# Swapping residues in a minibinder against a Thermomonas hemerythrin domain-containing protein

The target was a hemerythrin domain-containing protein from Thermomonas.

Target sequence: MNTSRIKSDHDALYASMGELRRLVQADVAGNAEALFAELKKLDATIKLHLAIEDRMLYPALASASDPQVAAVGKRFQHEMGGLAAAYGDFASRWDSAMRIAAAPGPFQREALGLLDALHARIQHEDLELLPLAEAL

Starting binder sequence: MSEKERALRKLYREYRRALRGAKDPEERREIREIYENYRRVIRHNPRYTPRELARLFRRAVRRMRRALRRRR

The predicted pose of the binder on its target:
Amino acid sequence: MNTSRIKSDHDALYASMGELRRLVQADVAGNAEALFAELKKLDATIKLHLAIEDRMLYPALASASDPQVAAVGKRFQHEMGGLAAAYGDFASRWDSAMRIAAAPGPFQREALGLLDALHARIQHEDLELLPLAEAL
Amino acid sequence: MSEKERALRKLYREYRRALRGAKDPEERREIREIYENYRRVIRHNPRYTPRELARLFRRAVRRMRRALRRRR
């Protein structure tokens, strides 16, 4: 299948996560408005990207005649469920600039942990999942 | 030499080896796509060592070849 849209989404996610990391590492309290604005952009990008993966990528992998490909797809989809839930919990806790500014230490720790997990997952997809999808 | 540079050099060697084993233009095209994608990942601060990236690249090429040949 053509993975150009998924790669483009991954590049947008890398850029958004990089900007968030820069702001978080510089000054959370001073950057709370910018952080919240960037989180809203990340939220929109992630939701659209996950919908594309759920509708196109994972069904294609699951339908593959090679059972190894189908098994990889199922494992990746299952693991994404946990990460998506963790992201949702984070977004629910930090749903305004005021909340971010009121608790900069906890926000920084949680944000960096989530960004590390998202980064690792996106790289795992790029390195293992997309080559298989491209061969379908 | 930086870890990024080491990863790129090791990846290039694996890429050339994979190209030498390609059966047809479709396999060569897919190997190039995988190679360019791995270069993309290295640019985004990989969480993998150069050795791990090379191993994953070899596995990705092997799985791609199997998938293409089963399609035929």

All structures and binding effects described here were predicted computationally, not measured.

## H44Q and N45S

Under H44Q and N45S, the binder's predicted affinity moved downward. In the binder's loop, H44 had rested against target Y14 while its backbone hydrogen-bonded to target H119 and Q123. Q44 kept Y14 and H119 but lost the Q123 bond, and S45 gave up the backbone bond that N45 had made to H119. The new side chains may have shifted the loop's backbone. The starting design remained the running best.

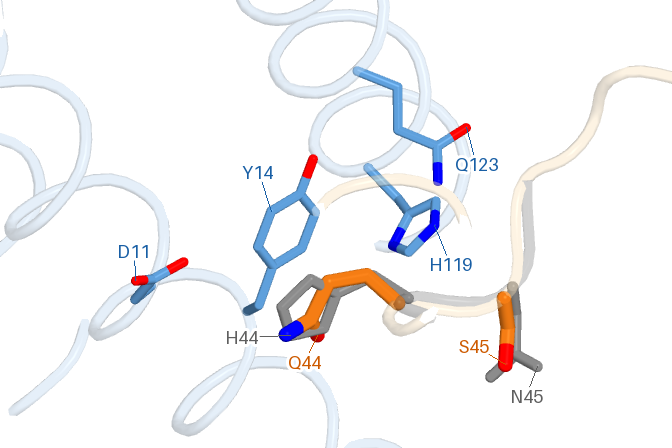
H44Q and N45S, with old side chains in gray, new ones in orange, and target D11, Y14, H119 and Q123 in blue. The close-ups each come from a single predicted structure, whose polar contacts are dashed; only those that persist from model to model count as bonds in the text.

## R66E and A67L

Computed affinity following R66E and A67L turned out about the same. Reversing the charge at binder position 66, in helix 3, removed a salt bridge to target D66 and a hydrogen bond to target Q68. The larger L67 reached target D66 and V69, while binder L68 and R71 let go of target A135. Either gains offset losses or these contacts mattered little. Neither swap was kept.

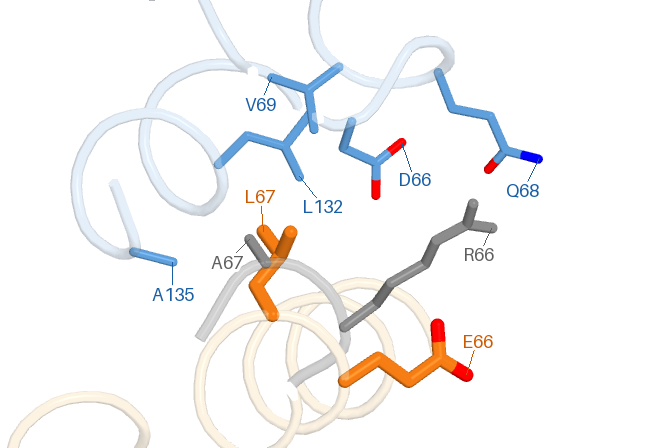
R66E and A67L beside target D66, Q68, V69, L132 and A135.

## N37K and Y48V

Together, N37K and Y48V appeared severely detrimental to predicted binding. Binder N37, in helix 2, had hydrogen-bonded to the backbone of target D126, and the loop's Y48 had leaned on target L127. The mutant could not be placed reliably on the target and was dropped. Lysine may have been too long for that bond, or valine too short to replace the ring.

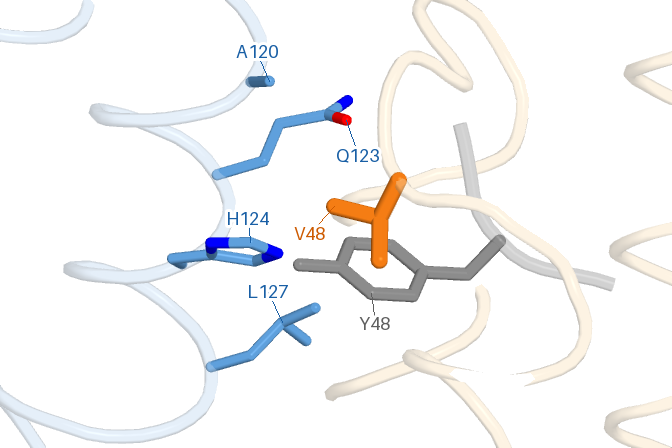
Y48V near target A120, Q123, H124 and L127.

## E33N and P46I

Modelled binding by the E33N/P46I mutant surpassed that of the running best. In helix 2, binder E33 had formed a salt bridge with target K7 but also sat near the like-charged target E134, whereas N33 made no lasting contact. In the loop, I46 packed against target Q123, which proline had only grazed.

Less repulsion, better packing or both may have outweighed the loss of that bridge, binder H44's bond to Q123, and the contacts of binder L68 and R71 with target A135. Both swaps were carried forward.

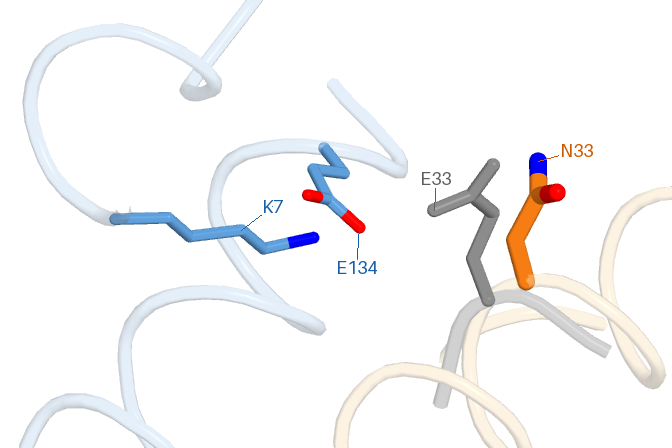
E33N with target K7 and E134.

## H44Y and N45M

Once H44Y and N45M were introduced, the predicted interaction weakened. Binder Y44 still lay against target Y14 and gained a backbone bond to target H119, but it merely packed against target D11, where histidine had hydrogen-bonded. M45 lost the backbone bonds to target H119 and Q123. Extra packing by binder I46, R66 and L68 apparently did not compensate, and the pair was discarded.

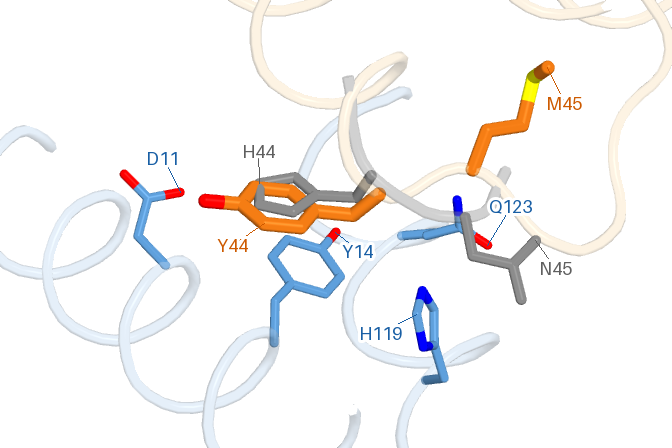
H44Y and N45M among target D11, Y14, H119 and Q123.

## Y38M and R40K

Under Y38M and R40K, computed affinity fell steeply, and no dependable binding position emerged. In helix 2, binder Y38 had packed against target L127 and hydrogen-bonded to its backbone, while R40 had bridged target D11 and D126. Methionine lacks tyrosine's hydroxyl, and lysine spans neighboring acids less readily than arginine, so either swap could have been responsible. Neither was kept.

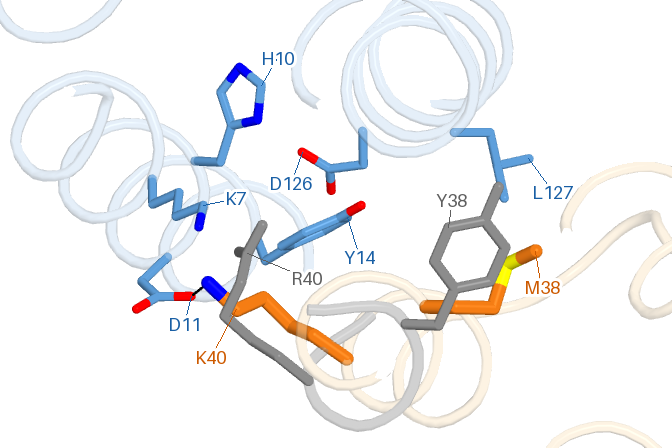
Y38M and R40K with target K7, H10, D11, Y14, D126 and L127.

## L53K and R71N

Predicted affinity following L53K and R71N turned out far lower. In helix 3, binder L53 had sat against target L127, and R71 had hydrogen-bonded to the backbone of target L136. Putting a charge into a hydrophobic contact was a plausible cause, but the mutant's placement was too uncertain to check, and R71N was not tested alone. The running best stood.

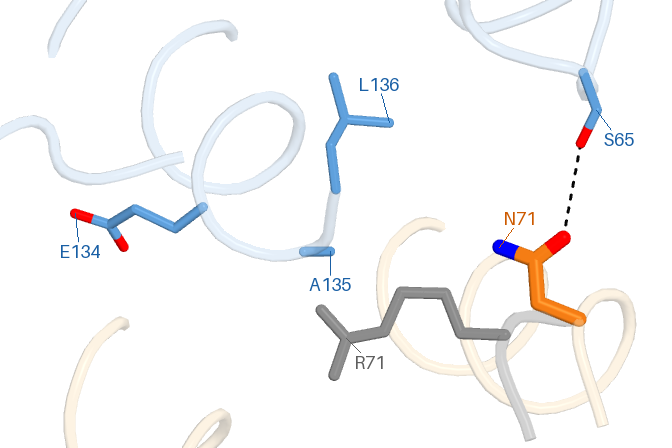
R71N near target S65, E134, A135 and L136.

## Y38I and H44Y

Y38I with H44Y appeared highly damaging to modelled binding and gave no trustworthy complex. Isoleucine could not offer binder Y38's hydrogen bond to the target L127 backbone, and tyrosine added bulk where H44 had met target D11 and Y14. The resemblance to the Y38M mutant cast suspicion on position 38 without isolating it. This pair was also dropped.

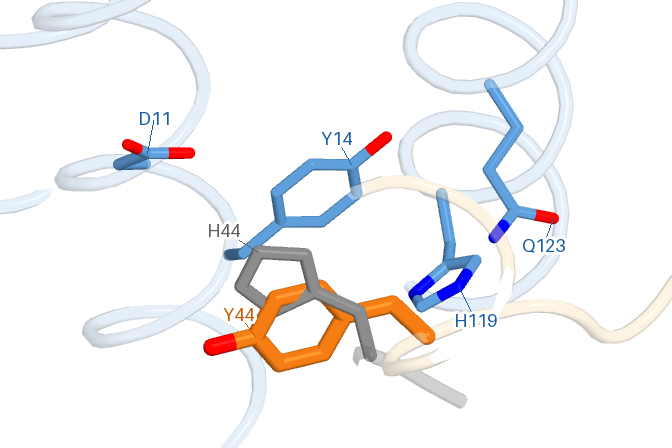
H44Y beside target D11, Y14, H119 and Q123.

## I46Y and L53V

Expected binding by the I46Y/L53V mutant trailed far behind that of the running best. Binder I46 had packed against target Q123, and L53 against target L127. A bulky ring might have crowded the loop, or the shorter valine might have left a gap, but there was no reliable structure to distinguish these ideas. Neither swap was retained.

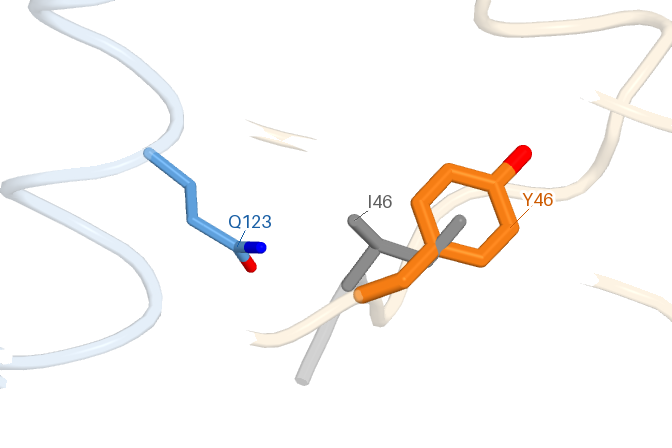
I46Y next to target Q123.

## R40L and R47T

Once R40L and R47T were introduced, the modelled interaction weakened sharply. Binder L40 packed against target Y14 but forfeited the salt bridges to target D11 and D126. In the loop, T47 lost arginine's bridge to target D116, its packing against H119 and A120, and its backbone bond to Q123.

Binder N37 and N45 also lost hydrogen bonds, although V41 and Y48 gained some. These target aspartates seemed to need positively charged partners, and both arginines stayed.

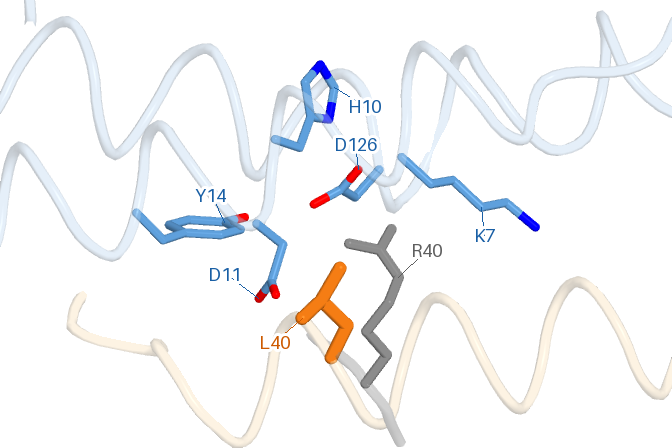
R40L among target K7, H10, D11, Y14 and D126.

## R43K and R59L

Under R43K and R59L, predicted affinity moved upward. Binder position 43, in helix 2, had no steady contact as either residue. In helix 3, L59 only brushed target E128, with which R59 had formed a salt bridge. Elsewhere, binder R47 gained packing against target D116, and R71 lost its bond to target L136. These contacts did not readily explain the improvement. Both swaps joined the running best.

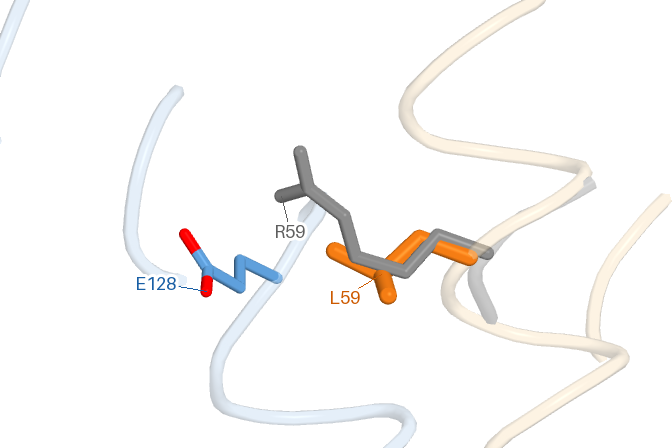
R59L beside target E128.

## H44Y and R70A

Computed affinity following H44Y and R70A turned out lower. Binder Y44 kept its contact with target Y14 and added packing and a hydrogen bond to target D11. Near the end of helix 3, however, A70 scarcely reached target S65 and D66, where arginine had hydrogen-bonded and packed, respectively. Binder L56, R63 and A67 also lost packing, suggesting a loosened helix. The running best was unchanged.

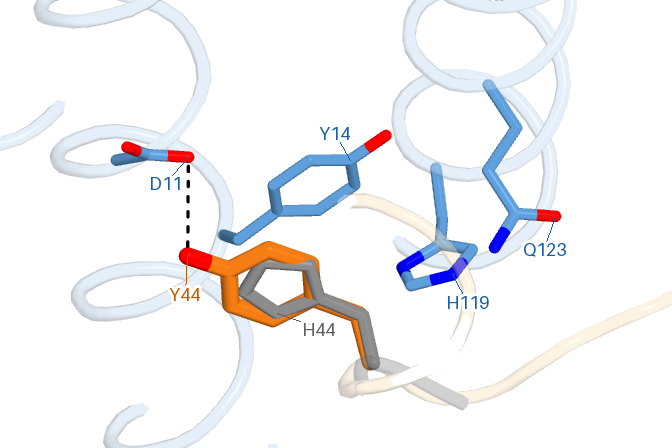
H44Y with target D11, Y14, H119 and Q123.

## K10A and K23R

K10A and K23R appeared inconsequential for predicted binding. Binder position 10 lay in helix 1 and position 23 in a loop, and neither engaged the target consistently before or after, which fitted the outcome. The swaps were not carried forward.

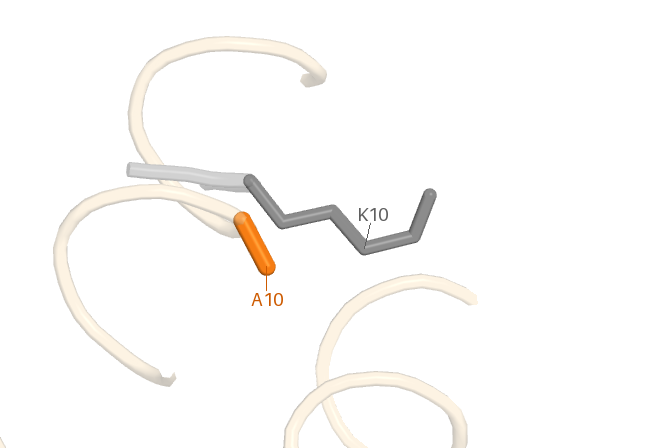
K10A, with no target residue near enough to be drawn.

## I46N and R70H

Modelled binding by the I46N/R70H mutant fell far short of the running best. Binder N46 hydrogen-bonded to target Q123, which I46 by now touched only lightly. H70 still packed against target D66 and bonded to target S65 through its own backbone.

Meanwhile, binder N45 lost its bond to Q123, L56 and A67 lost packing, and E30 approached the like-charged target E134. Those shifts may have cost more than the new bond was worth, and the mutant was set aside.

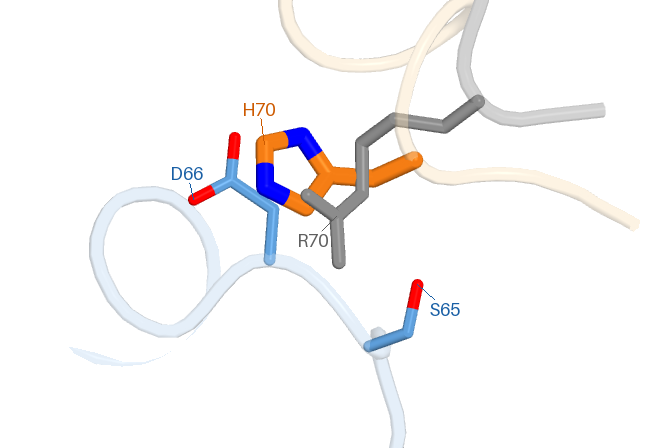
R70H near target S65 and D66.

## N45M and R70A

Once N45M and R70A were introduced, the computed interaction weakened greatly. This time binder M45 preserved the backbone bonds to target H119 and Q123, so broken bonds there could not explain every setback involving position 45. A70 lost its hold on target S65 and D66, and binder E30 again neared target E134, while I34 gained packing against target P131. The contacts only partly accounted for so large a drop. Neither swap was kept.

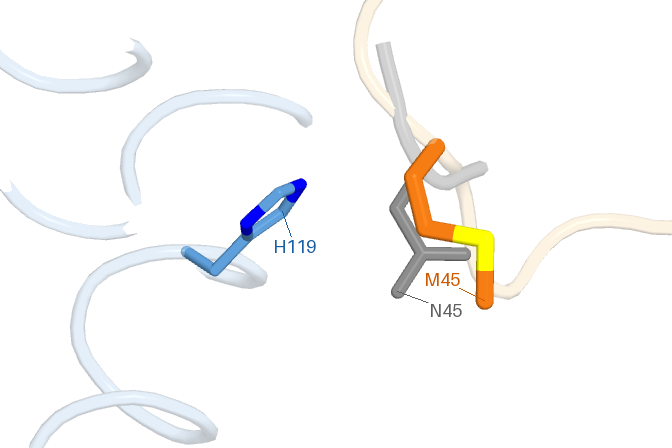
N45M next to target H119.

## I46E and Y48W

Under I46E and Y48W, expected affinity moved far downward. Binder E46, like isoleucine, only skimmed target Q123. W48 stayed against target L127 but exchanged Q123 for H124. Binder N45 lost its backbone bonds and R47 its packing against target D116, though H44 gained a bond to target H119. The larger ring or the new charge may have displaced the loop, and the pair was rejected.

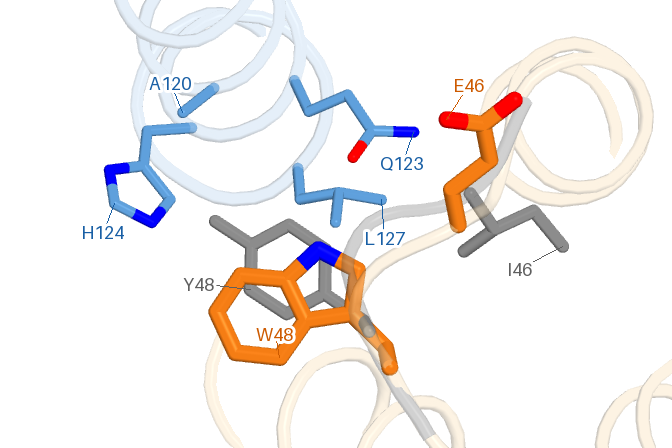
I46E and Y48W beside target A120, Q123, H124 and L127.

## The final design and what the predictions favored

The best design overall carried E33N, R43K, P46I and R59L. It was predicted to bind far better than the start, with a confidently modelled interface.

Final binder sequence: MSEKERALRKLYREYRRALRGAKDPEERREIRNIYENYRRVIKHNIRYTPRELARLFRLAVRRMRRALRRRR

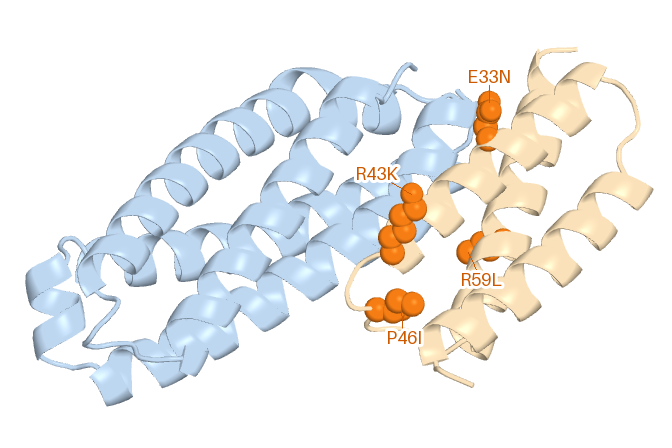
The whole final complex, with the target in pale blue, the binder in pale orange and side chains that differ from the start as orange spheres.

The predictions favored a binder that surrounded target L127 with hydrophobic side chains: tyrosines at 38 and 48, valine at 41, and leucines at 53 and 56. Beside this patch, binder N37 and Y38 hydrogen-bonded to the target backbone at D126 and L127. Arginine suited binder position 40, facing target D11 and D126, and position 47, facing target D116.

In the binder's loop, the preferred combination was histidine at 44 against target Y14, asparagine at 45 with its backbone bonded to target H119 and Q123, and isoleucine at 46. Along helix 3, binder R63 paired with target E128, and the long R70 side chain reached target S65 and D66.

The predictions argued against shrinking or charging the residues around target L127, enlarging binder Y48, exchanging H44, N45 or I46, and replacing arginine at 40, 47 or 70. Because swaps came in pairs, each single-position preference remained an inference. Not every salt bridge needed saving, since those from binder positions 33 and 59 disappeared in improved mutants, and a new hydrogen bond did not rescue mutants that lost established contacts elsewhere.